# A nanobody interface with the DNA mimic protein DMP19

The starting design is a 113-residue nanobody (VHH) modelled against a DNA mimic protein DMP19 C-terminal domain-containing protein from Gammaproteobacteria. All structures and binding changes here are computed, and none is confirmed by measurement. Numbering is sequential along each chain and follows no antibody scheme.

Target sequence: MTDRLPCRACGHLILPTTAARNDGLCMPCKGGYRQNIEDGKRFHAERRRYLASPQALYWSALVNRVYDGREGFAGLSPAERSYYAVSVLSGEVHNGGFDQYFGNSSGDQYQAARAGLRELEAEDALALLERAAALLFGDGPVPVSQAERQLRMPTWADEPDRDCEAALDALDTRFYALADALGERLLAHARHHALFALDEPDEA

Starting nanobody: QVQLVESGGGLVQPGRSLRLSCAASGYGKIYLLMAWYRQAPGKQRELVASIFLFFFIEYADSVKGRFTISRDNGKNTVYLQMNSLKPEDTAVYYCNVDDTDYWGQGTQVTVSS

The predicted pose of the binder on its target:
Amino acid sequence: MTDRLPCRACGHLILPTTAARNDGLCMPCKGGYRQNIEDGKRFHAERRRYLASPQALYWSALVNRVYDGREGFAGLSPAERSYYAVSVLSGEVHNGGFDQYFGNSSGDQYQAARAGLRELEAEDALALLERAAALLFGDGPVPVSQAERQLRMPTWADEPDRDCEAALDALDTRFYALADALGERLLAHARHHALFALDEPDEA
Amino acid sequence: QVQLVESGGGLVQPGRSLRLSCAASGYGKIYLLMAWYRQAPGKQRELVASIFLFFFIEYADSVKGRFTISRDNGKNTVYLQMNSLKPEDTAVYYCNVDDTDYWGQGTQVTVSS
């Protein structure tokens, strides 16, 4: 068996034939992608650790009950409904804005998100959510059905109203500024209702 | 068994946008983790972005600020919105669910003038 040689750039051990072919470099260093490989390994390890946490296990079970459970969202307790609906709202808006929230199946629980934000006393976030709904759907009720919401929402190809798009973007930006405070209220809610195991809050 | 069908790739000029989709199917559960990987010619497959049920979202540094991963659990679908595309983004893009060894055929993205 031939001893392996260190890559002259990163030090990872490679076969002598690889070194001879690549001027002493491993393939990732020769190709300029070594750092992307190392970032991926760290990211994968961090994901695995998070996925084993009580919060992640609770969240996956909760989402699964909504989409794959016999009772769906209606089978959640009031405390679970608030946690689910507000968490989904926050995640969707933070990722792709209110447009994404209302366009995805997540918008089916709009009324529960309103109630949850009110329960959490997140009045600024509630106001932003209601303003976004008014921009997209007017004074009437927000359609419960994803298909109906998508039919009534602007598309980029059909969008004649640049002012509406800009107004939604402004609401998204204001919502981003509330993200930390909303996250703290969600954790306090989860702790109060013992939804999953949490570390004790900061000592007095 | 997991089945993954990627779509939405194409040939575009630098600075343009594409939106990729991946429909995942399998036994009737929501996948916890969905991710996009890419593989350029002569390179290893690398992580581009991942999302865990709306909360834990990660991006490769080379795409942060330009790409957005999202998912629609009602459709069991993950998306990759790719804005401000560069020639360096040229690759076959693959989705993955729950860190499984299952891969689809991928969708080709080519960014060239």
């Amino acid at each position: 068996m031939t001893d392996r040689l260190p890559c002259r750039a990163c030090g990872h051990l490679i076969l002598p034939t690889t070194a001879a072919r690549n001027d002493g470099l491993c393939m990732p260093c020769k190709g300029g992608y070594r750092q992307n490989i190392e970032d991926g390994k760290r990211f994968h390890a961090e994901r695995r650790r998070y996925l084993a946490s009580p919060q992640a296990l609770y969240w996956s079970a909760l989402v699964n009950r909504v989409y794959d459970g016999r009772e769906g969202f209606a089978g959640l307790s009031p405390a679970e409904r608030s946690y689910y609906a507000v968490s989904v709202l926050s995640g969707e808006v933070h990722n792709g804005g209110f447009d994404q929230y209302f366009g995805n199946s997540s918008g089916d629980q709009y009324q529960a998100a309103r109630a949850g934000l009110r329960e959490l006393e997140a009045e600024d976030a509630l106001a932003l959510l209601e303003r976004a709904a008014a921009l997209l759907f007017g004074d009437g009720p927000v359609p419960v059905s994803q298909a109906e919401r998508q039919l009534r929402m602007p598309t980029w190809a059909d969008e004649p109203d640049r002012d509406c798009e800009a107004a939604l973007d402004a609401l998204d930006t204001r919502f981003y500024a509330l993200a930390d405070a909303l996250g703290e209220r969600l954790l306090a809610h989860a702790r109060h209702h013992a939804l999953f195991a949490l570390d004790e809050p900061d000592e007095a | 068994q997991v089945q993954l069908v990627e779509s939405g790739g194409g040939l575009v000029q630098p600075g343009r946008s594409l939106r990729l989709s991946c429909a995942a199917s399998g036994y009737g559960k929501i996948y916890l983790l969905m991710a996009w990987y890419r593989q350029a010619p002569g390179k290893q497959r690398e992580l581009v972005a991942s999302i865990f049920l709306f909360f834990f979202i990660e991006y490769a540094d080379s795409v942060k600020g330009r790409f957005t991963i999202s998912r629609d659990n009602g459709k069991n679908t993950v998306y990759l919105q790719m804005n401000s595309l560069k020639p360096e983004d040229t690759a076959v893009y693959y989705c993955n669910v729950d860190d499984t060894d299952y891969w689809g055929q991928g969708t080709q993205v080519t960014v060239s003038s």

The nanobody sits on a largely helical surface. CDR2 residues 52 to 56 form a hydrophobic cluster against target residues including Y50, L51, W59, V63 and V88. CDR1 touches target R47, S60 and Y67, and CDR3's D99 forms a salt bridge with R47. Framework residues 69 to 74 add hydrogen bonds to target N95, N104, S105 and Q146. Each round mutates the parent sequence, meaning the best design so far.

## CDR1 and the CDR2 cluster

Round 1 changes Y to F at position 31 in CDR1, and the computed call is that binding is up. Neither ring touches the target consistently, so contacts do not explain the gain. F31 is carried forward.

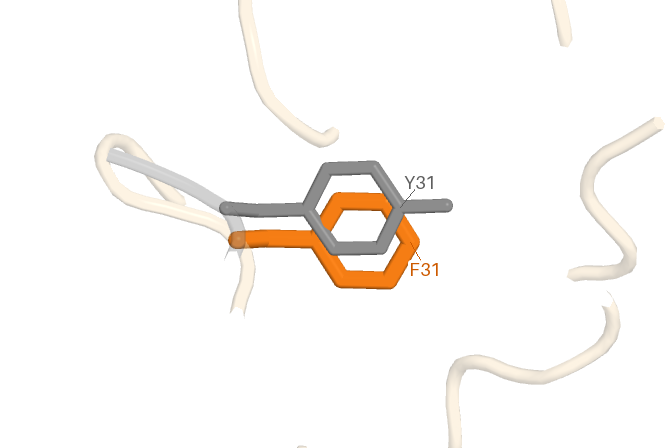
Y to F at position 31, with no target residue near enough to draw; close-ups show old side chains in gray, new ones in orange and target residues in blue. Dashes in these pictures mark polar contacts in a single prediction; the text follows the consensus of the predictions, so the two can differ.

Round 2 changes L to T at position 33, L to M at 53 and F to P at 56. Calculations indicate that the set strongly disfavors complex formation, and no reliable pose emerges. In the parent, L33 and F56 both lie against target R47, so shrinking them may strip away packing there. The parent is retained.

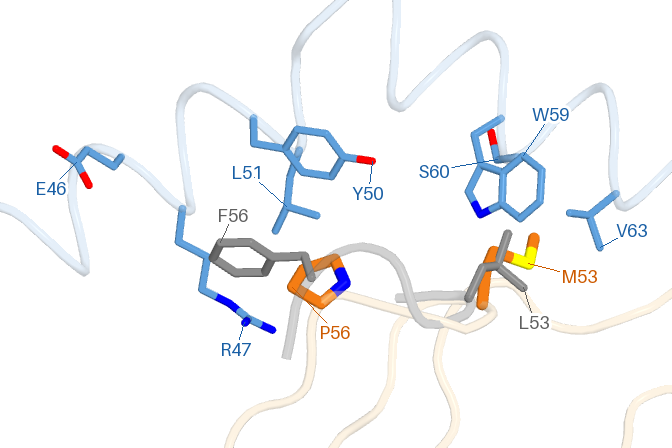
L to M at position 53 and F to P at 56, with target R47, Y50, W59 and V63.

In round 3, F to K at position 54, F to S at 56 and I to H at 57 are expected to weaken binding greatly. The complex cannot be placed with confidence. Polar side chains replace nonpolar ones that rested on target G91, E92, Y50 and N95, probably dismantling the cluster. All three are dropped.

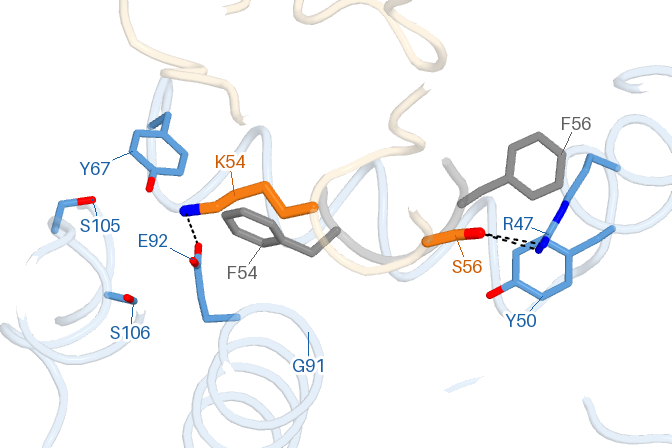
F to K at position 54 and F to S at 56, with target R47, Y50, G91 and E92.

Round 4 changes F to W at position 52, and predicted binding rises. The pose shifts, and the larger ring trades target Y50 and W59 for H44, R47 and R48 while keeping L51. An indole can lie flat against histidine and arginine side chains, which may explain the gain. W52 joins the parent sequence.

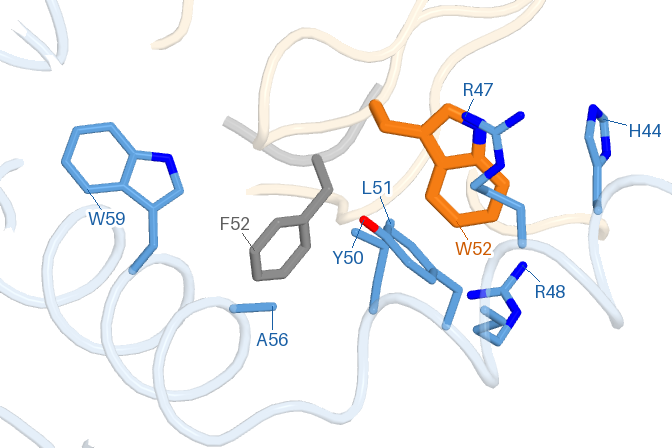
F to W at position 52, with target H44, R47, R48 and L51.

If L to M at position 53 and F to L at 55 are introduced in round 5, the target is predicted to find the nanobody a looser partner. M53 keeps leucine's contacts, whereas residue 55 leaves target G91 and E92 for L51 and W59. Binder Q44 also loses its hydrogen bond to target N36. Neither mutation is isolated, and neither is kept.

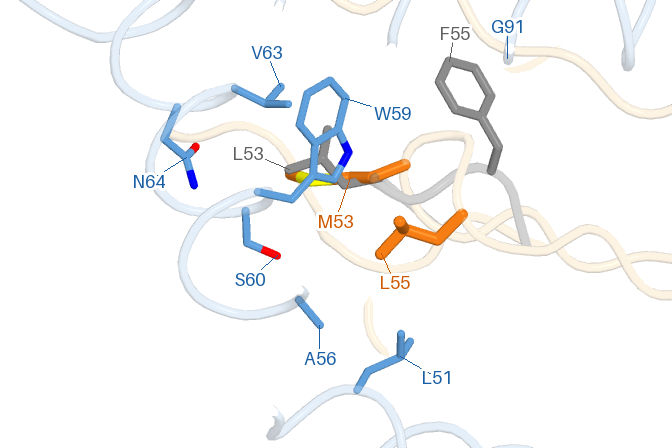
L to M at position 53 and F to L at 55, with target L51, W59, V63 and G91.

## The flanking loops and position 52

Round 6 changes K to Y at position 29 and D to Y at 99. Judged against the parent, the modelled hold is much looser. Y29 gains packing on target D68, but Y99 loses the aspartate's salt bridge to target R48 and hydrogen bond to H44, and the pose moves. Removing an acid from this basic patch is a plausible cause. The parent stands.

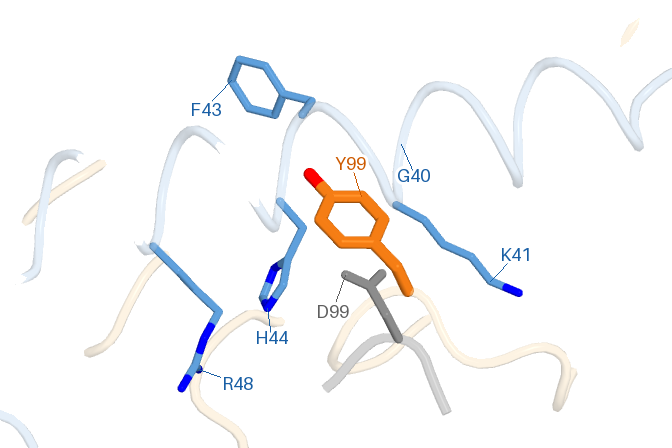
D to Y at position 99, with target K41, H44 and R48.

Round 7 combines G to T at position 28, W to F at 52 and D to E at 98, and the prediction is that binding is sharply down. Residues 28 and 98 have little contact before or after. F52 returns to target Y50 in a shifted pose, giving up H44, R47 and R48. The set is discarded.

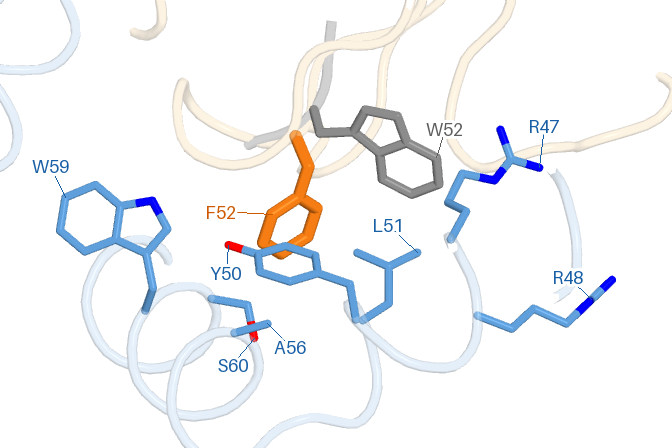
W to F at position 52, with target R47, R48, Y50 and L51.

Round 8 changes Y to M at position 27, G to T at 28 and W to F at 52, which calculations indicate heavily disfavors the complex. Residue 27 makes no lasting contact in either form, and F52 again moves to target Y50. Losing the indole may be costly in this parent, although T28 is also common to both rounds. W52 stays.

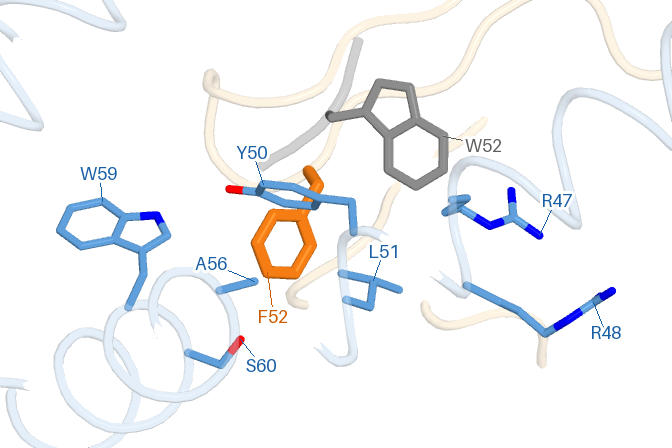
W to F at position 52, with target R48, Y50, L51 and W59.

## CDR2 and the edges of the site

In round 9, L to F at position 53 and F to S at 54 are expected to weaken binding substantially. F53 lacks leucine's backbone hydrogen bond to target W59, and S54 touches G91 where phenylalanine covered Q55 and W59. Either loss could matter, and the pair is rejected.

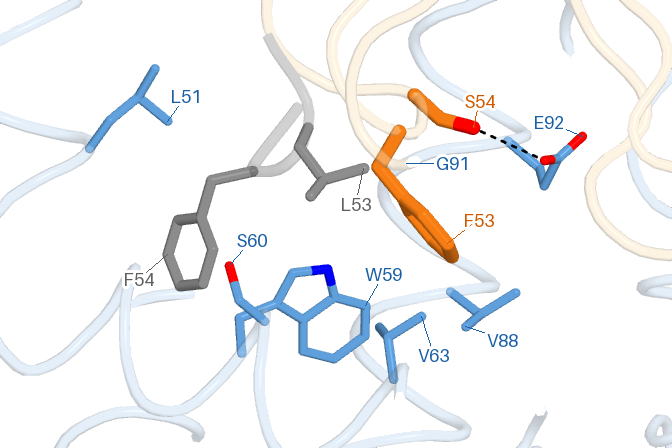
L to F at position 53 and F to S at 54, with target W59, V63 and G91.

Given F to L at position 55 and D to S at 101 in round 10, predicted binding stays about level. Residue 55 moves from target G91 and E92 to W59, and the salt bridge from 101 to target K41 disappears. The shifted pose brings W52 onto target Y50 and A56, perhaps compensating. The parent is unchanged.

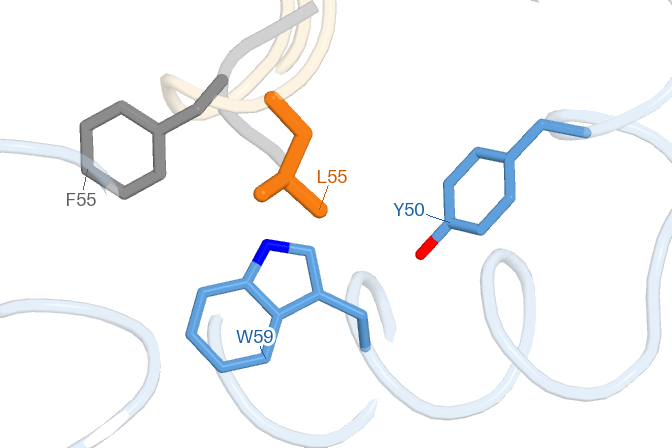
F to L at position 55, with the old binder overlaid on the new pose beside target Y50 and W59.

With I to D at position 51 in round 11, the target is predicted to find a looser partner. Isoleucine only grazes target N95, and aspartate makes no stable contact. This position usually faces the nanobody core, so a charge may unsettle CDR2, consistent with the rearranged contacts of F54 and F55. I51 is retained.

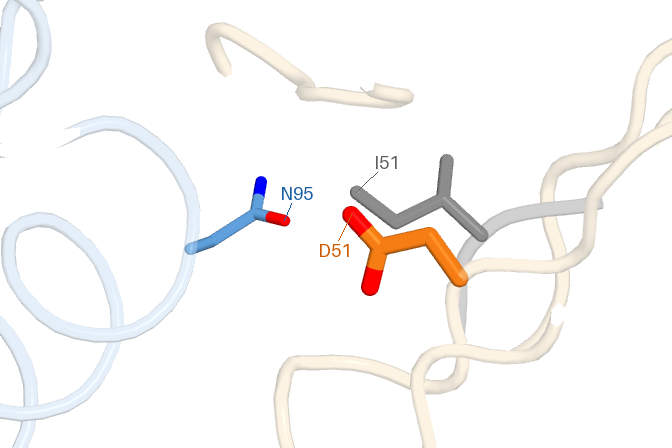
I to D at position 51, with target N95.

Round 12 changes G to T at position 28, and the computed hold is about as firm as the parent's. A glancing contact with target D68 becomes one with N64. T28 alone therefore seems unlikely to explain rounds 7 and 8. It is not adopted here.

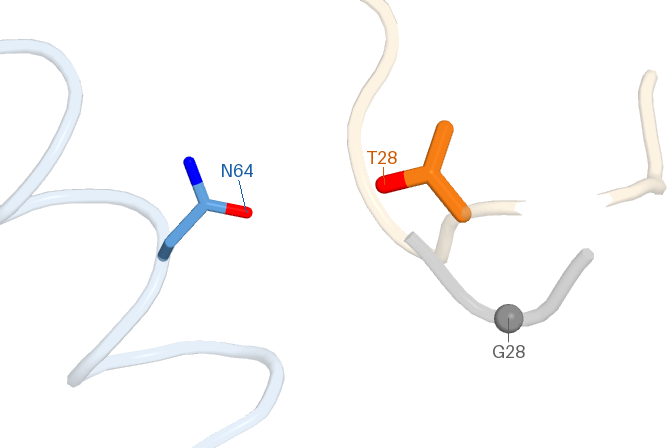
G to T at position 28, with the old binder overlaid on the new pose beside target N64.

## CDR2 and CDR1 along the helices

For round 13, F to L at position 54 and E to Q at 58, the computed call is that binding is up. The pose shifts, and residue 54 moves from target Q55 and W59 to V88 and E92. Q58 exchanges a salt bridge with target R47 for hydrogen bonds to target E46 and the F43 backbone. Unlike glutamate, an amide can donate to both, though the credit cannot be divided between the mutations. Both are carried forward.

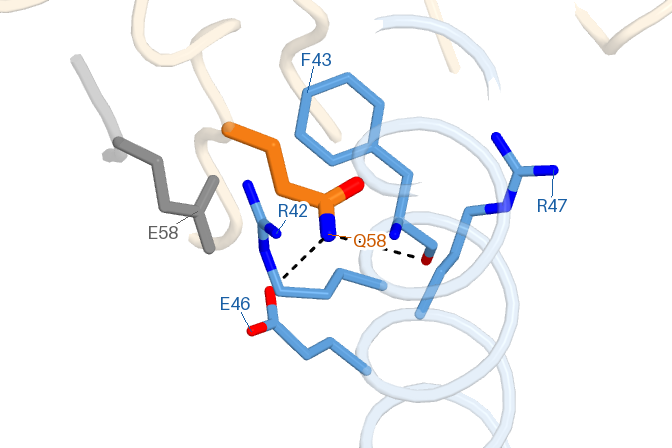
E to Q at position 58, with target F43, E46 and R47.

Round 14 changes L to Y at position 53, F to N at 56 and D to R at 99. Calculations indicate that these strongly disfavor complex formation, leaving no dependable pose. The ring against target Y50 is gone, and a positive charge replaces the salt-bridge partner of target R47. Either could be responsible, as could the added bulk at 53. None is kept.

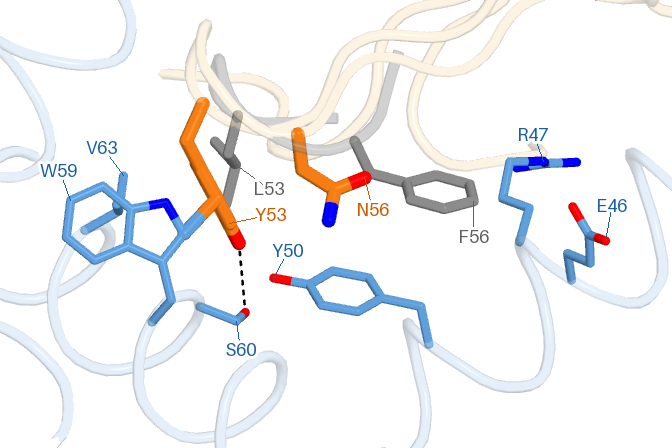
L to Y at position 53 and F to N at 56, with target R47, Y50, W59 and V63.

In round 15, G to T at position 28, W to F at 52 and L to P at 53 are expected to improve binding. T28 and the K29 backbone now hydrogen-bond to target D68. F52 covers less of the target than W52 but keeps Y50 and L51. P53 preserves the backbone bond to target W59 and may stiffen the loop. The contrast with rounds 7 and 8 suggests that the preferred ring at 52 depends on its neighbors. This becomes the parent sequence.

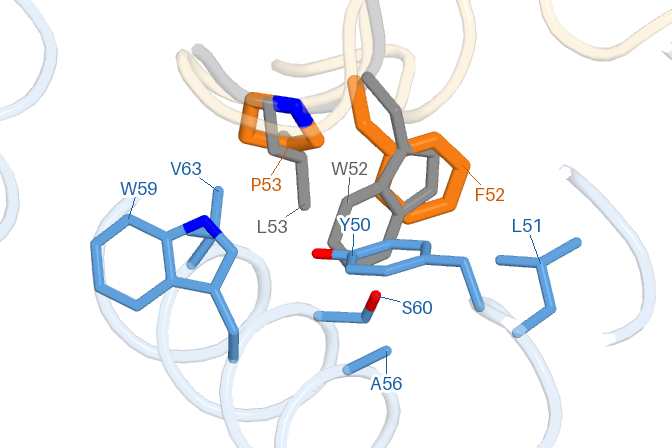
W to F at position 52 and L to P at 53, with target Y50, L51, W59 and V63.

Given I to V at position 30 and F to R at 56 in round 16, predicted binding drops steeply. V30 still rests on target V63 and Y67, but R56 loses the ring's contacts with target E46, R47 and Y50, possibly repelled by R47. The pose shifts and both hydrogen bonds to target D68 vanish. The parent is kept.

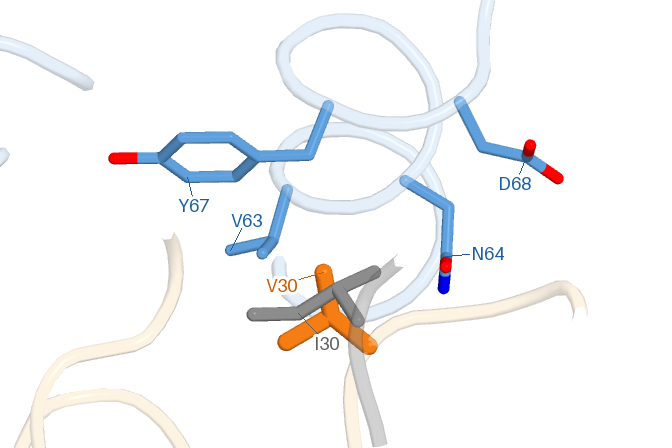
I to V at position 30, with target V63, N64, Y67 and D68.

## The complete interface

The best design comes from round 15. It has a confidently modelled interface and is predicted to bind far better than the start, from which it differs by T28, F31, P53, L54 and Q58.

Final nanobody: QVQLVESGGGLVQPGRSLRLSCAASGYTKIFLLMAWYRQAPGKQRELVASIFPLFFIQYADSVKGRFTISRDNGKNTVYLQMNSLKPEDTAVYYCNVDDTDYWGQGTQVTVSS

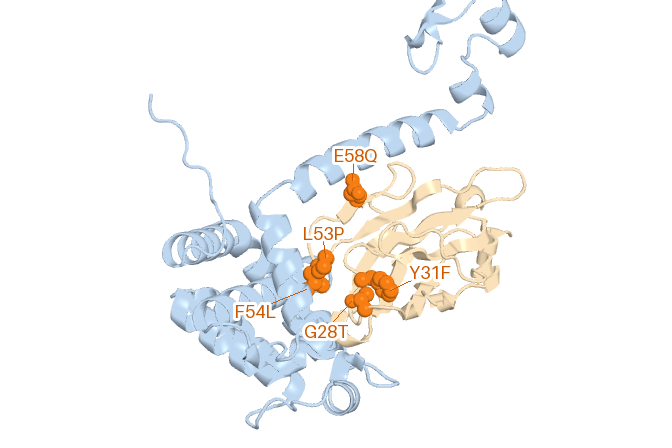
The final complex, with the target in pale blue, the binder in pale orange and side chains that differ from the start as orange spheres.

The predictions favor a nonpolar CDR2: an aromatic at 52 near target L51, proline or leucine at 53 with a backbone bond to target W59, hydrophobic residues at 54 and 55, and phenylalanine at 56 against target R47 and Y50. Around this cluster they favor an amide at 58, an acid at 99 facing the target's arginines, and threonine at 28 when it can reach target D68. Framework residues 69 to 74 supply hydrogen bonds at both start and finish, but are untested.

The predictions argue against aspartate at 51, polar residues at 54, aromatics at 53, and replacing F56 or D99. Only the first is shown by a single mutation; the others are inferred from combinations.